# Fitting a nanobody to a DUF3806 protein

The target is a DUF3806 domain-containing protein from Planctomycetia. Its site is a mostly helical surface with many acidic side chains.

Target sequence: MMAKPTKLVRDDAYEEMGAAYQCILLDRLDGVLKEHGVDDPTAREEIGRGFLAAMGNFHDQGWFKAEADGARLYPLLGFSTEFLNTDTAPDAIGDVYVPSESFSFHEYAFGCADAYFSGDPAGRIETGGFAMDDDDEED

Starting nanobody sequence: QLQLVESGGGLVQAGGSLRLSCTASGSANLMGWFRQGPGKEREFVAVINTKDGKTYYVDSVKGRFTISRDNAKNTLYLQMNSLKSEDTAVYYCAAFEYKRIFSRYWGKGTRVTVSS

Co-folded model of the target and the binder:
């Protein structure tokens, strides 16, 4: 597939991407809490819901300064189908999906948390890593 | 696609009570209430899981507000007691579907004004 210029895209498909990402955050946090001895599932759920809501609010409306007298930085969480590494030109990864007008992290957080902690299939997201094979075309 | 129709808003004196209703045109996995006060962002109030009835509330309303539903009618209620001026807001019914696409729906809102 030929490389395309990098372009930020506001698309309603972001709703699914952002919601899935939030469920992934909960899965990772839940796992770390278990590993560090937080065995009470109610406690893990309360921690997870609180963290997701706080981070969602930060993504939606927050800013930070990386340096004391630096510029305010506003989080912009984008998703790409191209992996950006040393072999990939950063200006040639094609479309980068950014939050659409219909998406808000803090408002979706409550549905995502409920789906994840209730065990709903919608809260279970397939993930992989660099050493993992691509999905078979069974999807 | 899922339609939500709120009712029950109005003017009420501080310390008073009000009951909001929201009728949904279909089923949802999670239903709830959000509110937007003057000059503020929309904020979470309460949600209820429609399968197991588990509820969650923002701390500022715990003990004063009760969320409930009638599953047969897909109708959501918010009983608001001991109302404060800080509860003045437009209250929005929300529903969440966990299909292939995770979807969130809003009603148009119903206004609640708490006078001193």
């Amino acid at each position: 597939m030929m490389a395309k210029p990098t372009k930020l895209v506001r698309d309603d498909a972001y709703e699914e991407m952002g919601a899935a990402y939030q469920c992934i955050l909960l899965d990772r946090l839940d796992g770390v809490l278990k590993e560090h001895g937080v065995d009470d599932p109610t406690a893990r759920e309360e921690i997870g819901r609180g963290f997701l809501a706080a981070m969602g609010n930060f993504h939606d409306q927050g800013w930070f300064k990386a340096e004391a007298d630096g510029a305010r930085l506003y989080p912009l969480l984008g998703f790409s189908t191209e992996f950006l590494n040393t072999d990939t030109a950063p200006d040639a990864i094609g479309d980068v999906y950014v939050p659409s007008e219909s998406f808000s992290f803090h408002e979706y957080a409550f549905g995502c948390a409920d789906a994840y902690f209730s065990g709903d299939p919608a809260g279970r997201i397939e993930t992989g890593g660099f050493a993992m094979d691509d999905d078979d075309e069974e999807d | 696609q899922l339609q939500l129709v709120e009712s029950g808003g109005g003017l009420v004196q501080a310390g008073g009570s009000l009951r909001l209703s929201c009728t949904a045109s279909g089923s949802a996995n999670l239903m709830g209430w959000f509110r937007q006060g003057p000059g503020k962002e929309r904020e979470f109030v309460a949600v209820i899981n429609t399968k197991d009835g588990k509820t969650y509330y923002v701390d500022s309303v715990k003990g004063r507000f009760t969320i409930s539903r009638d599953n047969a009618k897909n109708t959501l209620y918010l009983q608001m007691n001991s109302l404060k001026s800080e509860d003045t807001a437009v209250y929005y019914c929300a529903a969440f579907e966990y299909k292939r696409i995770f979807s969130r729906y809003w009603g148009k809102g119903t206004r609640v004004t708490v006078s001193s």

Every complex here is modeled, and every binding outcome is a prediction rather than a measurement. Numbering runs sequentially along each chain, not by an antibody scheme, and mutations always belong to the binder.

Initially, binder F34 and F44 rest against target F110, while binder F96, Y98 and F102 surround target G111. Binder R42 and R104 form salt bridges with target E107.

## The central helix and its flanks

If we make F96Y/R104I, do we lose predicted affinity? No, we gain it. Tyrosine keeps the contact with target G111, reaches F110 and hydrogen-bonds to the E107 backbone. Isoleucine gives up arginine's salt bridge to target E107 and hydrogen bond to the target's S102 backbone, and lies against E107 and Y108. This round cannot separate the mutations, and both enter the working design.

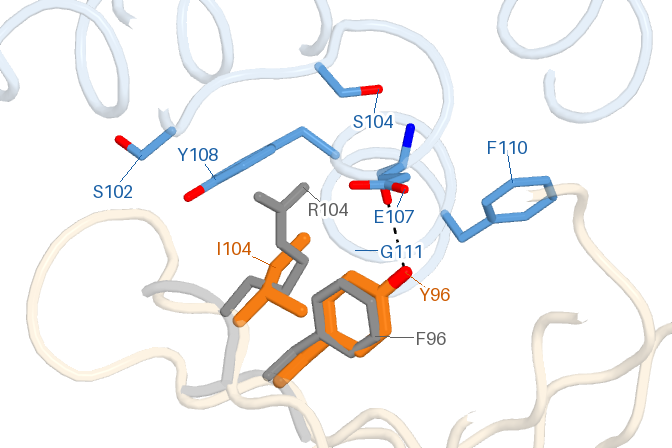
F96Y/R104I near target E107, Y108, F110 and G111, with old side chains gray, new ones orange and target residues blue. Throughout, dashed lines are the polar contacts of just the one model drawn; the text goes by what most predictions agree on, which may be fewer bonds.

Does L30Q/I101F/S103K improve modeled binding? No, it stays about the same. Glutamine trades leucine's packing against target F110 for a hydrogen bond to its backbone. Binder residue 101 shifts from target A19 and A20 to E16, and the lysine grazes target E15. None is kept.

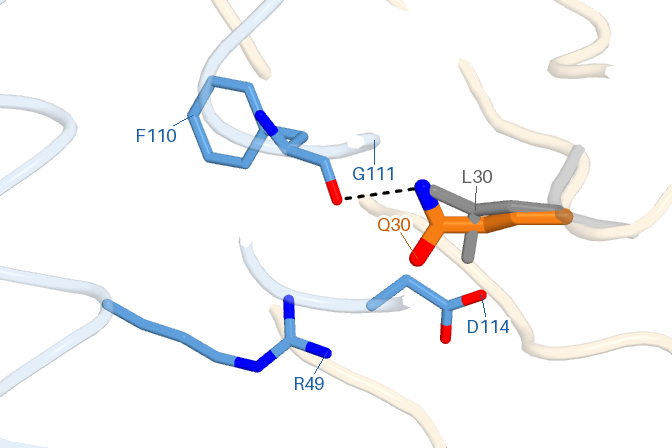
L30Q beside target F110 and D114.

Is L30Y/Y56S predicted to make the binder less effective? Yes, far less. Binder L30 normally touches target F110 and D114, and binder Y56 leans on target R49. The variant cannot be placed reliably, so no new contacts explain the loss.

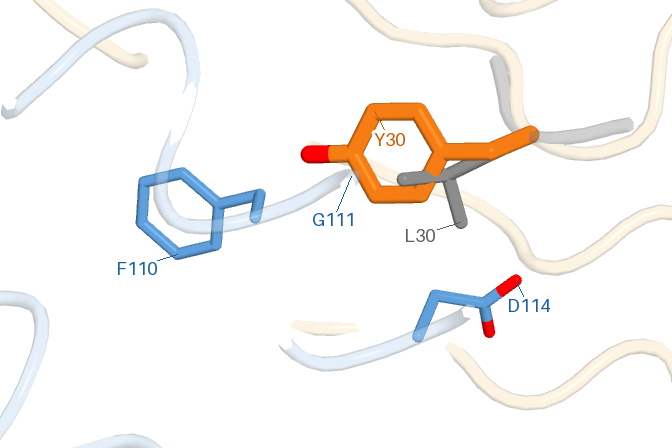
L30Y with target F110, G111 and D114.

Is the S103K variant a stronger predicted binder than the working design? No, it is equivalent. Serine has no stable partner, whereas lysine forms a salt bridge with target E15. Competition from water may cancel the benefit, and serine stays.

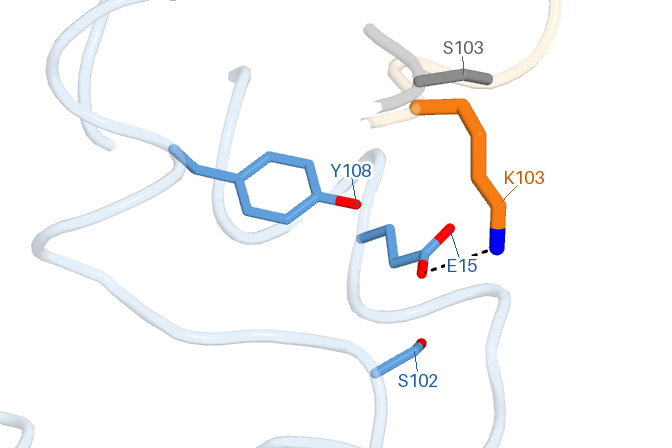
S103K near target E15 and Y108.

If we make Y56L/Y96W, does computed affinity suffer? Yes, it falls. Leucine still touches target R49 and adds F110. Tryptophan covers target F110 and G111 but loses tyrosine's bond to the E107 backbone, a plausible cost, although either mutation could be responsible.

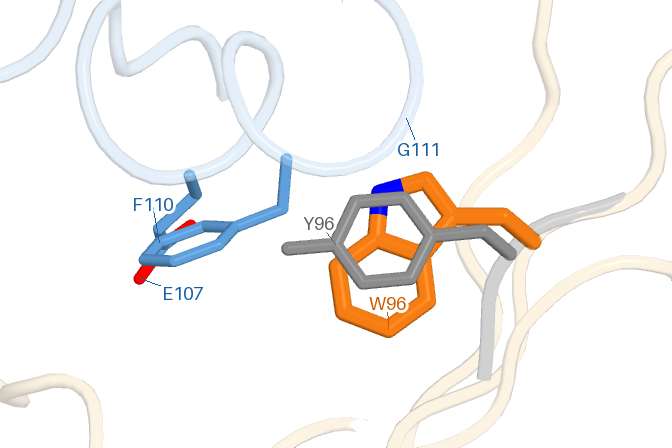
Y96W beside target E107, F110 and G111.

Does V47Q make the nanobody bind better in the model? No, binding hardly changes. Valine makes no lasting contact, and glutamine only brushes target R49, F110 and D114, so the working design is unchanged.

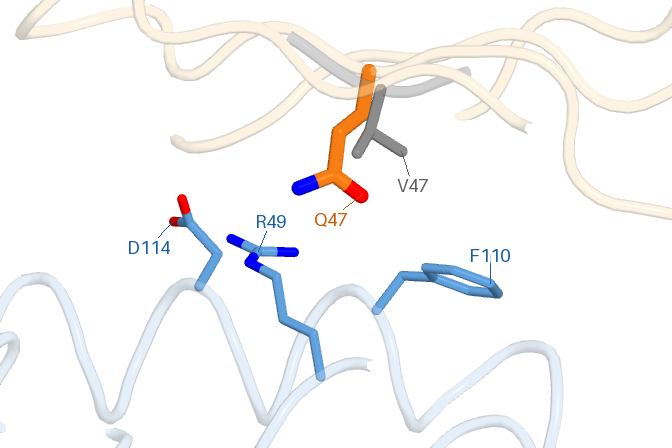
V47Q with target R49, F110 and D114.

## The long binding loop and its neighbors

Does the reversal I104R render the binder less effective? Yes, predicted binding weakens. Arginine recovers its salt bridge with target E107 and its bond to the target's S102 backbone, yet isoleucine's simple packing does better. Stripping water from a charged group may cost more here than those bonds repay.

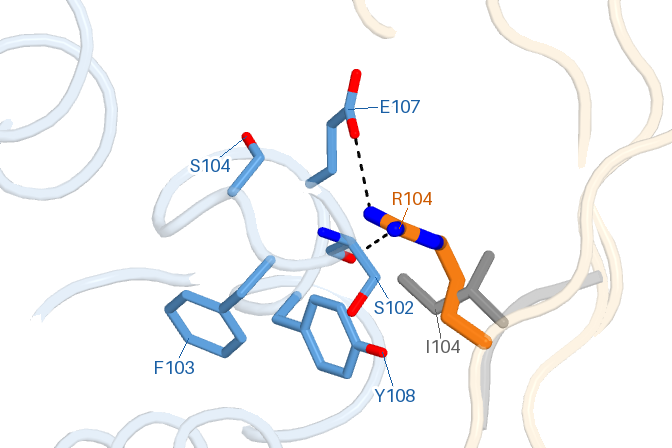
I104R near target S102, E107 and Y108.

Is K54R/Y98N/R100G expected to bind more strongly than the working design? No, more weakly. Binder R54 preserves the salt bridge to target E45 but approaches the target's positive R49. Asparagine replaces tyrosine's packing and its hydrogen bonds to target G111 and D114 with a bond to D120. Glycine removes a salt bridge to target E16. Any of these could contribute.

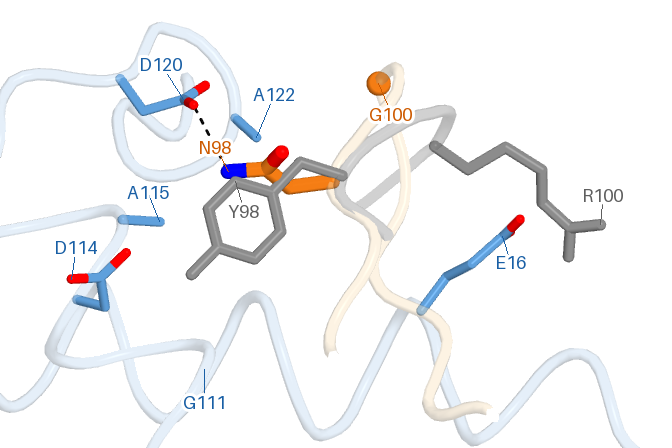
Y98N/R100G with target E16, G111, D114 and D120.

If we make I101F alone, do we lose modeled affinity? No, it holds. Contact moves from target A19 and A20 to E16, apparently an even trade, and the mutation is not adopted in this round.

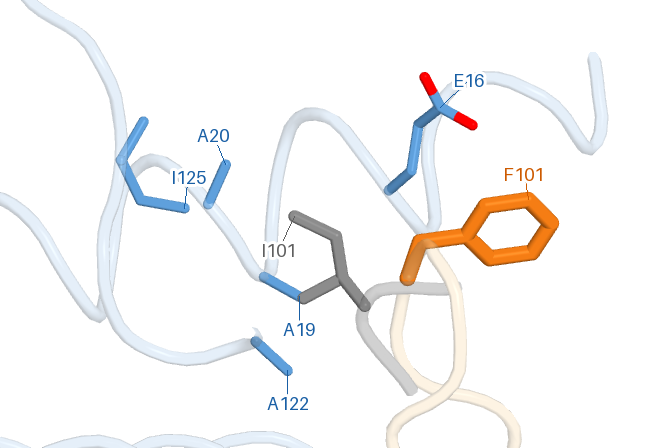
I101F near target E16, A19 and A20.

Does Y96T/F102D improve predicted binding? No, it is far worse, and no dependable complex emerges. Threonine is probably too short to reproduce tyrosine's bond to the target's E107 backbone. Aspartate brings a charge where phenylalanine meets target A19, Y108, G111, C112 and A115, a largely nonpolar patch unlikely to welcome it.

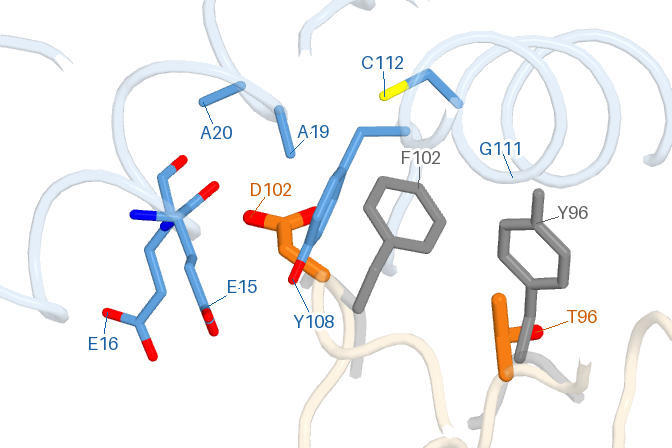
Y96T/F102D laid onto the earlier design's pose, near target A19, Y108, G111 and C112.

Does Y96F/I101F/I104R leave the modeled binder less effective? Yes, by a wide margin. Binder F101 moves to target E16 and arginine regains its polar contacts, but the bond to the target's E107 backbone disappears, as does binder Y98's bond to target G111. Since I101F alone is neutral and I104R alone costs less, the hydroxyl of binder Y96 probably matters.

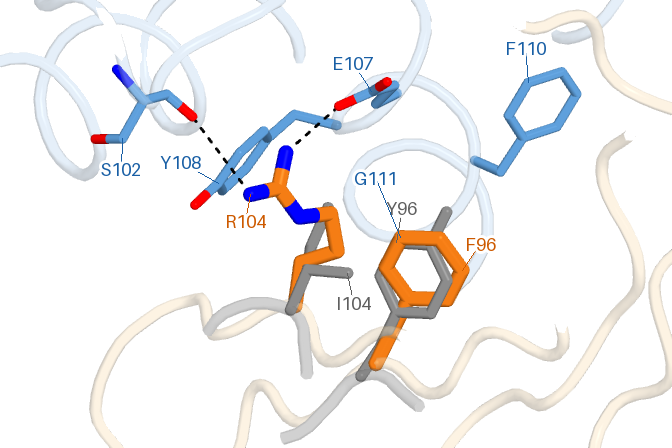
Y96F/I104R with target E107, Y108 and G111.

Is the Y96K variant a stronger predicted binder? No, it is far weaker, with no trustworthy placement on the target. Lysine likely cannot replace a flat ring that covers target F110 and G111 while holding a hydroxyl to the E107 backbone.

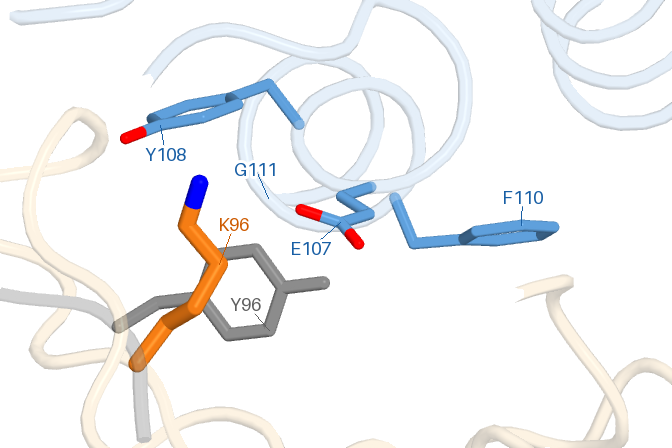
Y96K beside target E107, F110 and G111.

If we make Y56W/Y96H, do we lose computed affinity? Yes, it drops. Tryptophan keeps target R49 and adds packing against E45. Histidine retains target G111 but loses F110 and the E107 backbone bond. This fits a preference for tyrosine at binder position 96, though the two effects are not separated.

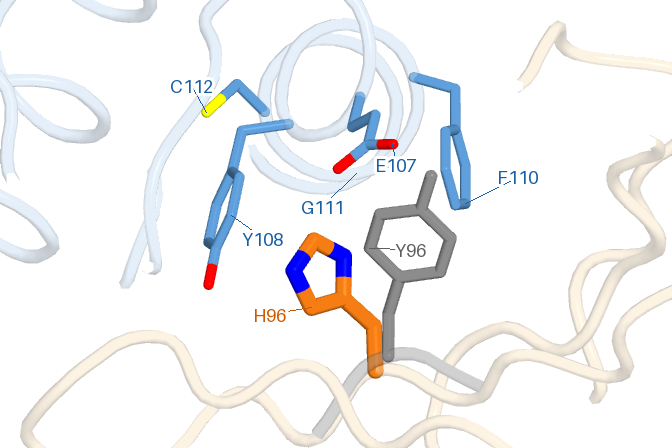
Y96H near target E107, F110 and G111.

Does V47Q/I101F/F102L make the nanobody bind better? Yes, predicted binding goes up. Unlike valine, glutamine hydrogen-bonds to target R49, and binder F101 again moves to target E16. Leucine keeps target Y108, G111 and C112 while releasing A19 and A115. The first two mutations are neutral alone, which suggests either F102L or a combined effect. All three join the working design.

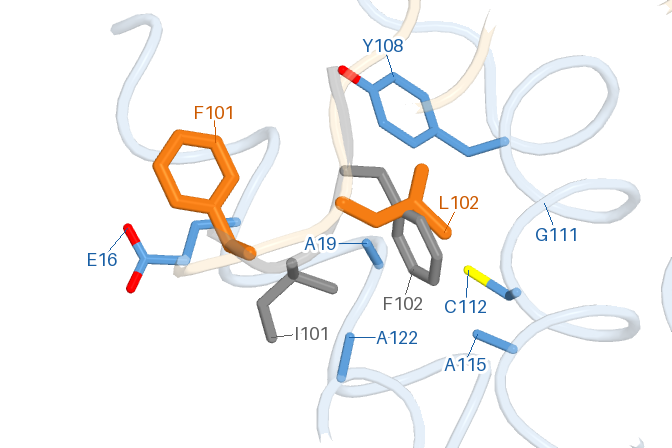
I101F/F102L with target E16, Y108, G111 and C112.

Is L102I expected to make the binder less effective? No, more effective, and it is carried forward. Isoleucine keeps target G111 and C112 and exchanges Y108 for A115. The two side chains are the same size, so branching nearer the backbone probably fits this surface better.

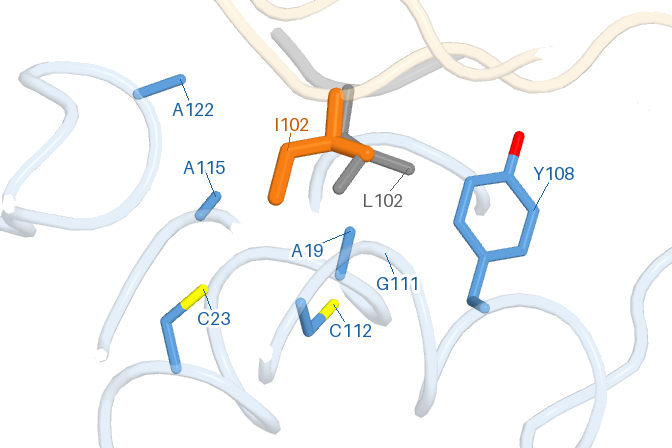
L102I near target Y108, G111, C112 and A115.

## The rim of the interface

Is L30K/Y56F a stronger modeled binder than the working design? No, it is much weaker. Lysine replaces a leucine resting on target D114, and the ring beside target R49 loses its hydroxyl. Pairing lysine with an acid sounds attractive, but the variant's placement is too uncertain to show what fails.

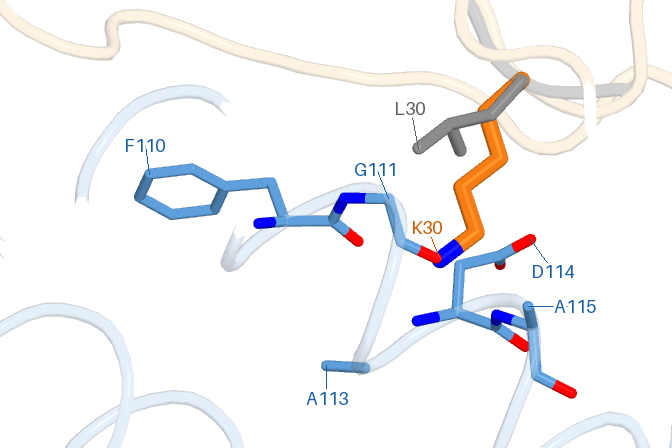
L30K laid onto the earlier design's pose, near target F110 and D114.

If we revert with Q47V, do we lose predicted affinity? No, it is kept. Glutamine by now only skims target R49 and F110. Valine skims F110, while binder R42 gains a backbone hydrogen bond with target H106. Glutamine stays, although it appears dispensable.

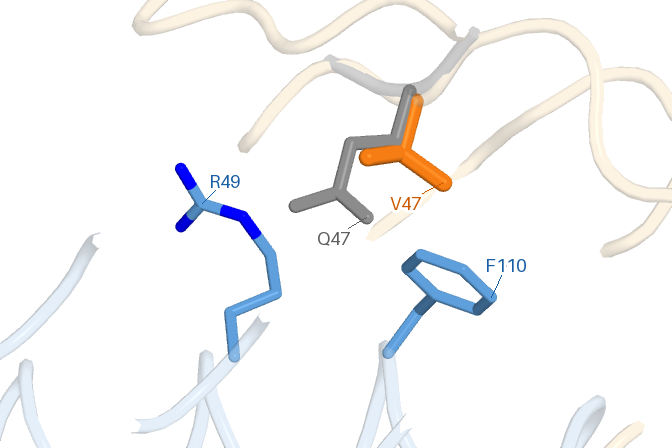
Q47V beside target R49 and F110.

Does K99E improve computed binding? No, it stays about the same. Both side chains scarcely reach target A122, which may be why reversing the charge matters so little. Lysine is retained.

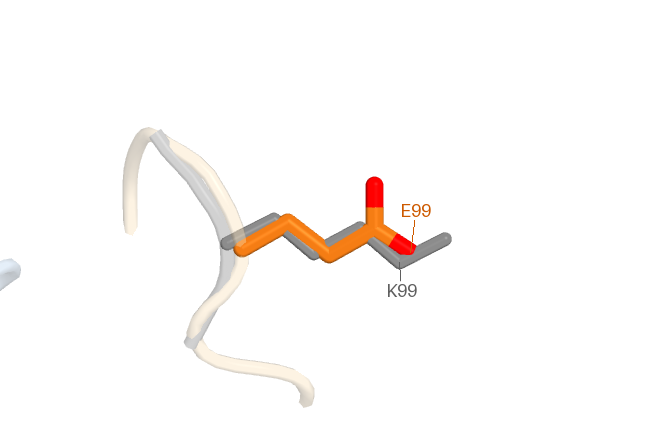
K99E, with no target residue close enough to be drawn.

## What the target wants

The best design overall carries V47Q/F96Y/I101F/F102I/R104I. It is predicted to bind far better than the starting nanobody, and its interface is modeled with confidence.

Final sequence: QLQLVESGGGLVQAGGSLRLSCTASGSANLMGWFRQGPGKEREFVAQINTKDGKTYYVDSVKGRFTISRDNAKNTLYLQMNSLKSEDTAVYYCAAYEYKRFISIYWGKGTRVTVSS

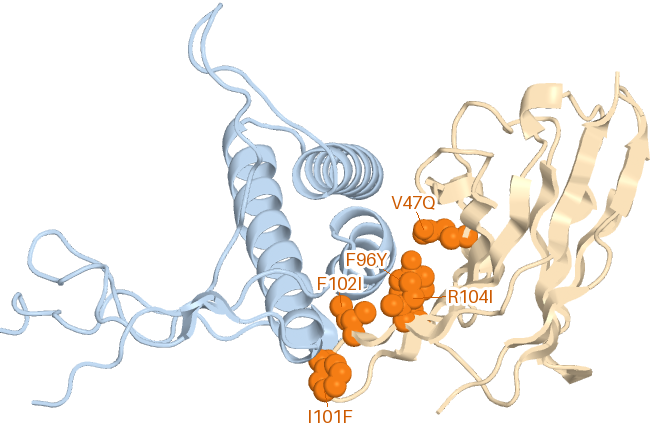
The whole final complex, with the target pale blue, the binder pale orange and side chains that differ from the start as orange spheres.

The predictions favor close packing along the target helix from E107 to A115, anchored by hydrogen bonds to its backbone. On the binder, that means tyrosine at 96, isoleucine over leucine at 102, and isoleucine over arginine at 104. They also support keeping binder Y98, which bonds to target G111 and D114, along with binder L30 and Y56, although these three change only alongside other mutations. Binder positions 47, 99, 101 and 103 tolerate the alternatives tried.

The predictions disfavor lysine at binder position 96 and, less directly, aspartate at 102 or lysine at 30. Although the site is acidic, extra salt bridges bring no predicted gain here, and well-fitted nonpolar side chains and tyrosines fare better.